Student: What is the target?

Tutor: A LUD domain-containing protein from the Terrabacteria group. The site spans an exposed strand edge and the helices and loops beside it.

Student: Here is the target sequence: MNDVHDQFTAAAELAGSRVHRLPGWTEVAELALDLATDGHVVVGPTLAGTHKAFADALGNRVRVPVSGSPAEVADAPVGVMHCPLAVVETGSTLVSEHMLGDRLVSMLSRTLLQIVASSALVASLDDVGEWLSAQQGAGYWALVTGPSRTADIERSLTIGVQGPQENHVILLEGT

And the starting minibinder: MKKYSFLKNILKNIIGKNVNFVFYSPIFKQLIKKLVDSLTEEEFREIAREAGLDPDDPEVVELGKKLVKEF

Folding the sequences together gives this model.
């Protein structure tokens, strides 16, 4: 009952996400292919670059959007991204959208799978703030909490105009 | 300091244009509003100073007003 993973799961499910606890990248690939049925799986370029074996496991069904064109993502049933943090208090995940392809996956995928190490849970949004303060240089970050269709803060923040219809968070066990 | 570090990053992101946030949920509007509503004007100004901003900068003043209003 009060394991931080259970607390995160409760908050994320209250926000409309589904949470999976999987032992490794093989199981992530199996889930992604199952959810995509006969379609392809779009993998964010950051994830594809850092976890090449995962992209390889998807075989010829993988697509990695590198051009920045929405067409690379538009018909994909499933998108997959890596998250450096997840937030227990809100059930949120932090994603890097530094590369345009990552932004397209998070914004346009109908079903989004967000992969976070089970050891990367932080208690609060202020823990995210501390983490971000350590990330020098230009960055584009998103906090995703369940499905979203509503814009909130304008200007340099494009919020809630587009987002996944289904949101899955995968807590990747310490394998 | 860790206290208000999320709000400091929001202010720096919008004013300083160094880190950008995207929020995919209306829940963040409620969270930010609740946080800002709990602050006095002087507390907000001090948080802005700790974020490296000038609290008298018209952009900072205007951002503070927007965060209190419910969009």

Tutor: Every structure and outcome we discuss is computed, not measured. Changes are always in the binder, and the partners they touch are the target's.

Student: Which binds more tightly, Leu31Tyr+Phe44Trp or the starting design?

Tutor: The starting design, by prediction. Leu31 in helix 2 only grazes the target, and Phe44 in helix 3 has no steady contact. With both enlarged, no reliable pose emerges, so the cause is unclear.

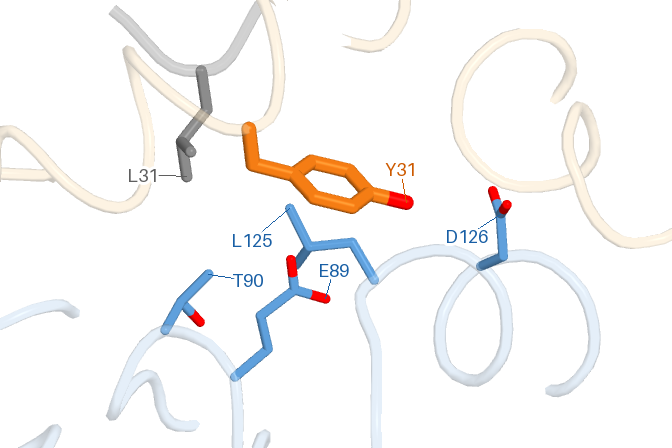
Leu31Tyr near target Thr90 and Leu125, with the old side chain gray, the new one orange and target residues blue. Throughout, dashed lines are the polar contacts of just the one model drawn; a bond that most other predictions lack is treated as absent in the text.

Student: Would Phe21Leu+Phe23Leu+Tyr24Arg lose grip on the target?

Tutor: No, its predicted grip tightens, making it the working design. Both strand leucines keep their hydrophobic partners: Leu132 and Trp141 for position 21, Leu143 and Ile159 for position 23. In the following loop, Arg24 turns tyrosine's hydrogen bond to Glu97 into a salt bridge and reaches Met107 and Gln162. Charge pairing plausibly helps, but the three changes share the credit.

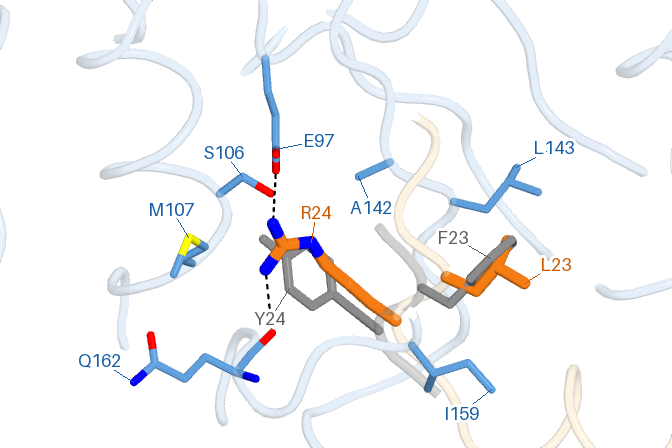
Tyr24Arg and Phe23Leu with target Glu97, Met107, Leu143 and Ile159.

Student: If I skip Lys29Tyr+Leu31Arg+Phe71Met, do I miss a better binder?

Tutor: No, predicted binding falls sharply. Lys29 and Leu31 barely reach the target, while terminal Phe71 rests against Glu154. The mutant has no trustworthy pose. Arginine may be unwelcome beside hydrophobic Leu125, but that is a guess.

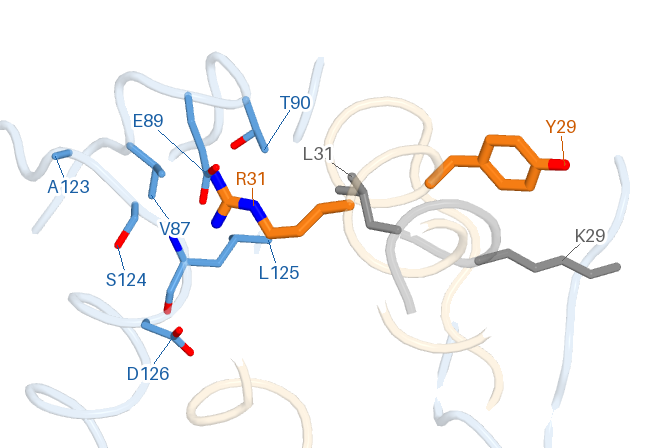
Lys29Tyr and Leu31Arg laid onto the earlier design's pose, with target Glu89, Thr90 and Leu125.

Student: How does Arg24Lys+Phe28Leu+Glu70Leu change affinity?

Tutor: The prediction lowers it. Lys24 keeps the Glu97 salt bridge and bonds to Ser106, but loses Met107 and Gln162. Leu28 in helix 2 still meets Leu125 and Leu143, and position 70 stays off the interface. Arginine's reach or phenylalanine's ring may be missed.

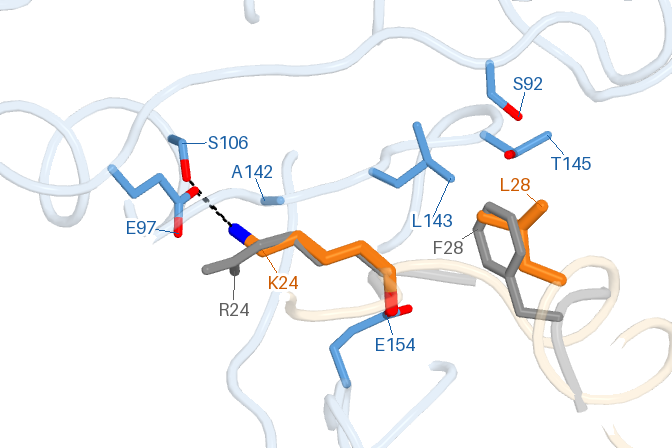
Arg24Lys and Phe28Leu with target Glu97, Ser106 and Leu143.

Student: Is Val19Thr+Leu31Tyr predicted to bind more strongly?

Tutor: Yes, it is, and it becomes the working design. Tyr31 lies against Leu125, which leucine only brushed, while loop position 19 remains peripheral. The larger ring may cover that hydrophobic surface better. This casts suspicion on Phe44Trp in the first mutant, although the surrounding sequence differs.

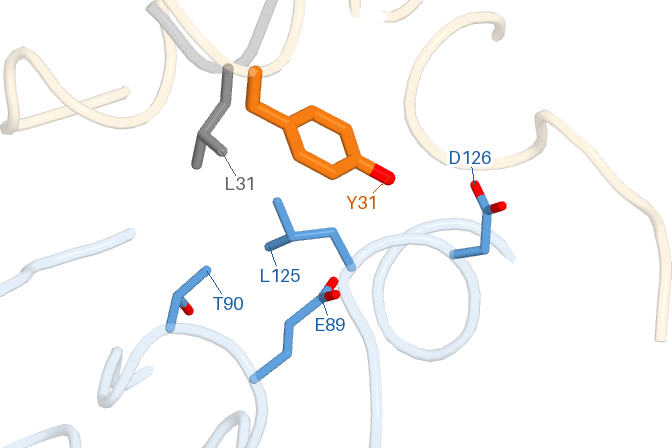
Leu31Tyr with target Glu89, Thr90, Leu125 and Asp126.

Student: True or false: Met1Glu+Phe28Met+Phe71Ala would outperform the working design.

Tutor: False, it is predicted to underperform. Met28 keeps phenylalanine's partners and adds Thr90 and Thr145, but the pose shifts and binder Ile27 leaves Thr90. The changed termini make little contact. Touching more residues need not mean fitting better.

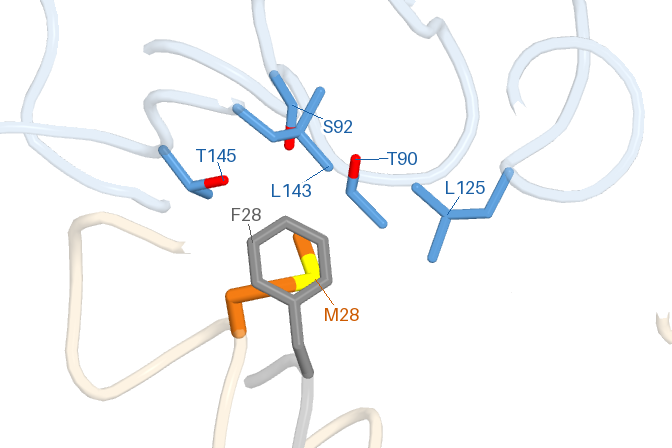
Phe28Met with target Thr90, Leu125, Leu143 and Thr145.

Student: Which binds more tightly, Ile32Val+Lys66Tyr or the working design?

Tutor: The working design, in the models. Position 32 makes no steady contact either way, and Tyr66 in helix 4 loses only lysine's faint touch on Ser156. The contacts hardly explain the decline.

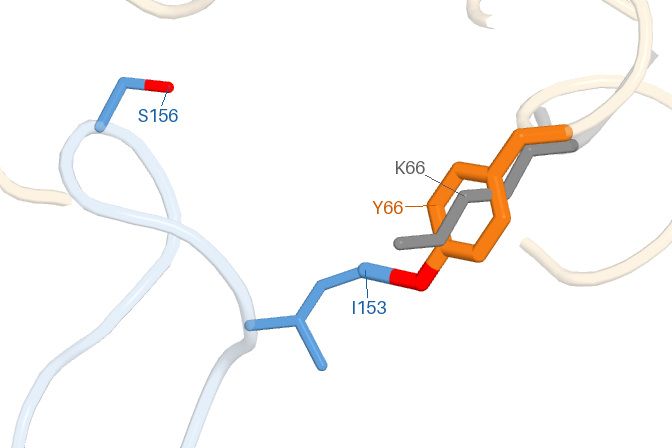
Lys66Tyr near target Ile153 and Ser156.

Student: Would Met1Leu+Phe71Tyr lose grip?

Tutor: Yes, its computed grip loosens. Neither terminus holds the target steadily, before or after. Binder Ile27 again leaves Thr90, with no evident link to these changes.

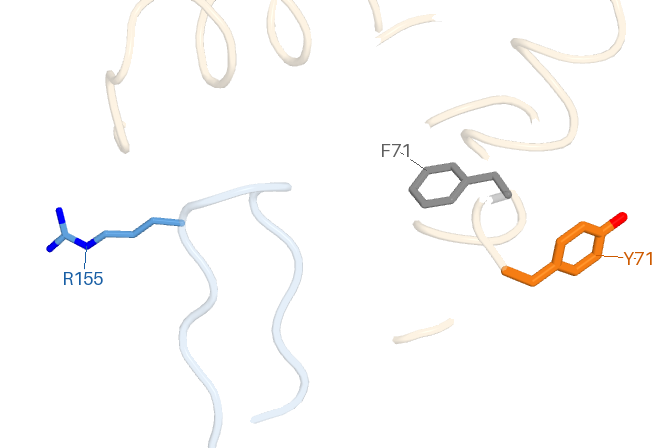
Phe71Tyr near target Arg155.

Student: Would dropping Phe6Leu+Ile27Gln+Phe28Leu mean missing a better binder?

Tutor: No, it is predicted to bind far worse. Leu6 in helix 1 and Leu28 still touch Leu125 and Leu143, but with less bulk than the rings. Polar Gln27 gives up isoleucine's packing against Thr90 and Thr145. Thinner hydrophobic cover is a plausible cause, though no single change can be blamed.

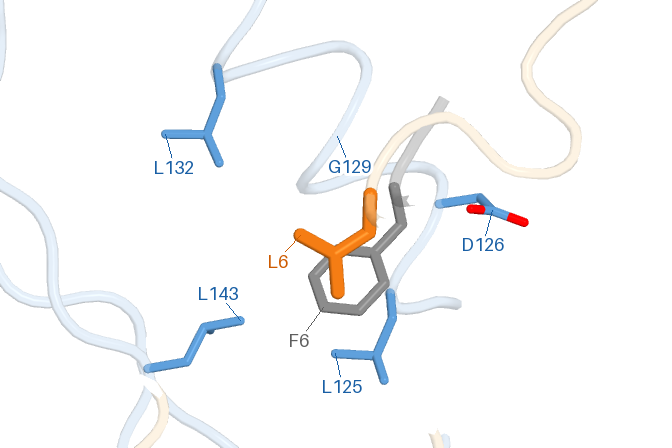
Phe6Leu with target Leu125, Gly129, Leu132 and Leu143.

Student: What does Lys3Arg+Asn9Val+Asn18Gly do to affinity?

Tutor: It raises predicted affinity, so this is now the working design. In helix 1, Val9 surrenders asparagine's hydrogen bonds to Gly129 and Ser133, and sits snugly against Gly129 and Leu132. A small nonpolar group may suit that spot, being cheaper to strip of water. Position 3 still only skims Asp126 and position 18 has no steady partner, but either could contribute.

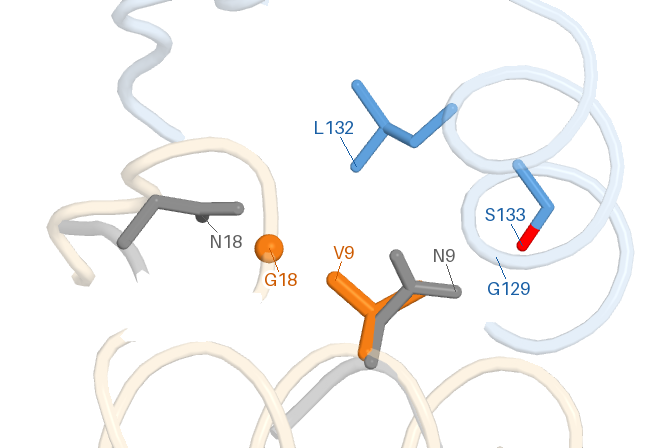
Asn9Val and Asn18Gly, with target Gly129, Leu132 and Ser133.

Student: Is Leu23Asn expected to bind more strongly?

Tutor: No, it is expected to bind more weakly. Leucine nestles against Leu143 and Ile159, with backbone hydrogen bonds to Thr158 and Gly160. Asparagine retains only a glancing contact with Leu143. This lone change suggests that the spot needs a hydrophobic side chain.

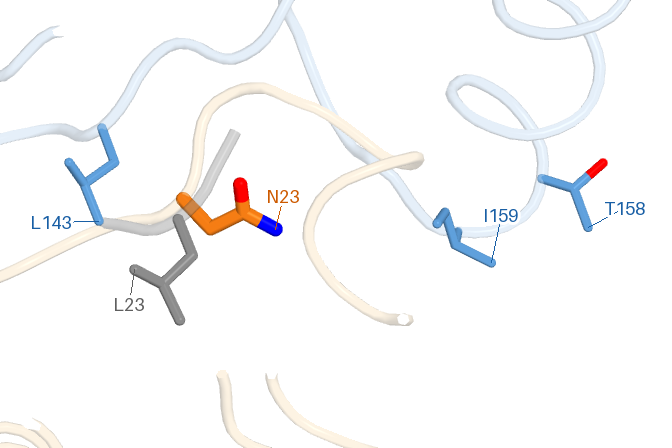
Leu23Asn with target Leu143, Thr158 and Ile159.

Student: True or false: Ile15Met would beat the working design.

Tutor: True, according to the prediction, and we carry it forward. Neither side chain at this helix 1 position steadily touches the target, and binder Thr19 and Asn20 actually lose hydrogen bonds. The contacts don't explain the gain; packing within the binder might.

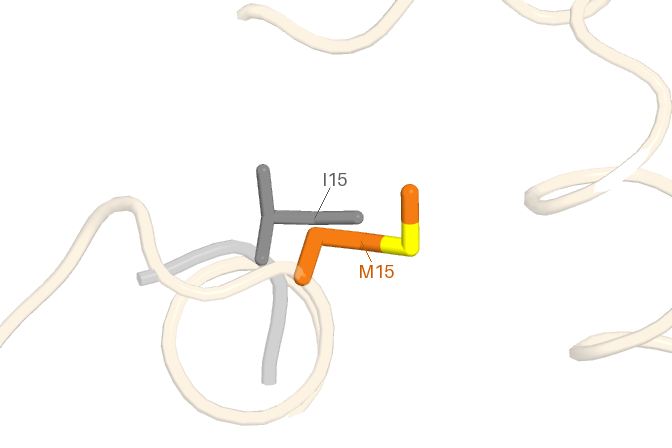
Ile15Met, with no target residue close enough to draw.

Student: Which holds more tightly, Val22Trp+Leu23Asp or the working design?

Tutor: The working design, by a wide predicted margin. Trp22 preserves the strand's backbone bonds to Trp141 and Leu143, but trades packing on Tyr140 for Ala142. Asp23 loses Ile159 and Thr158 and barely reaches Leu143. A charge probably suits this greasy patch even less than asparagine does, though tryptophan may share the blame.

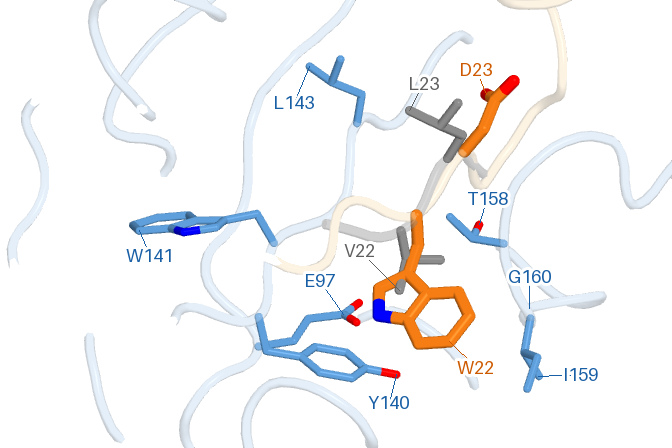
Val22Trp and Leu23Asp with target Tyr140, Trp141, Leu143 and Ile159.

Student: Would Leu11Ile+Leu39Ile lose grip?

Tutor: Yes, the predicted grip weakens. These positions, in helix 1 and a loop, have no steady target contact in either form, so the interface offers no explanation. Isoleucine's branching might disturb the binder's own fold.

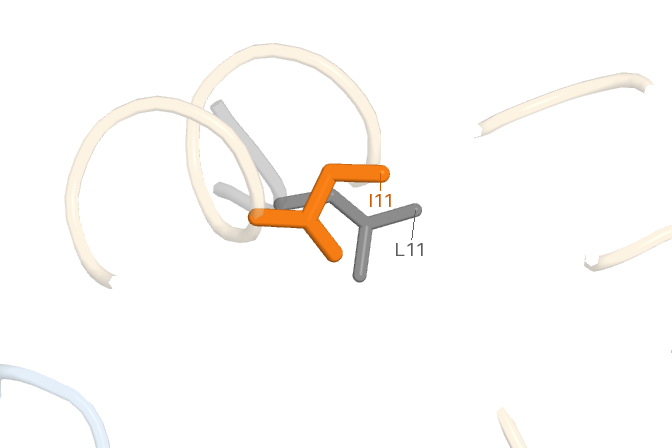
Leu11Ile, with no target residue close enough to draw.

Student: Would leaving out Phe28Trp cost me a better binder?

Tutor: No, predicted binding drops steeply. Phe28 fits among Ser92, Leu125, Leu143 and Thr145. Tryptophan keeps the leucines but loses Ser92 and Thr145, suggesting that its double ring is too large to seat properly.

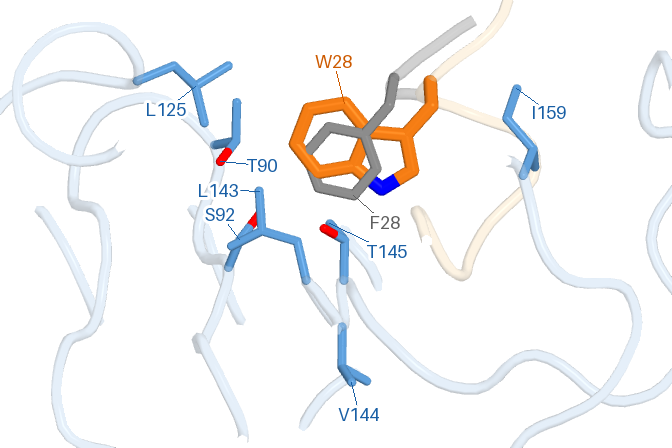
Phe28Trp with target Ser92, Leu125, Leu143 and Thr145.

Student: Which design is best overall?

Tutor: The working design after Ile15Met, which has a confidently modelled interface and is predicted to bind far better than the start. It also carries Lys3Arg, Asn9Val, Asn18Gly, Val19Thr, Phe21Leu, Phe23Leu, Tyr24Arg and Leu31Tyr.

Its sequence is: MKRYSFLKVILKNIMGKGTNLVLRSPIFKQYIKKLVDSLTEEEFREIAREAGLDPDDPEVVELGKKLVKEF

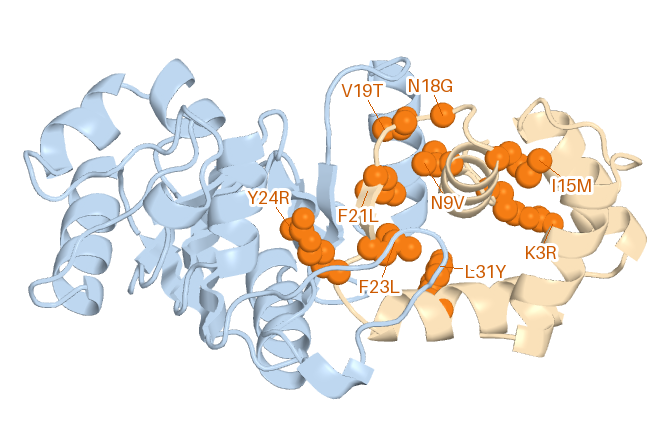
The final complex, with the target pale blue, the binder pale orange and the changed side chains as orange spheres.

Student: So what does this target want from a binder?

Tutor: The predictions favor a strand whose backbone pairs with target Trp141 and Leu143, with hydrophobic side chains around it. On the binder, that means leucines at 21 and 23, Val22 against Tyr140, Phe6 and Phe28 over Leu125 and Leu143, Val9 by Leu132, Ile27 by Thr145 and Tyr31 by Leu125. Binder Arg24 and Lys2 pair with target Glu97 and Asp127, while the backbone of binder residues 4 to 6 bonds to Asp126. Met15 is favored for unclear reasons.

The predictions argue most directly against a polar side chain at 23 and tryptophan at 28. Mutants with leucine or methionine at 28 also fare worse, though always alongside other changes. The favored residues mostly arrive in groups too, so their individual worth is less certain.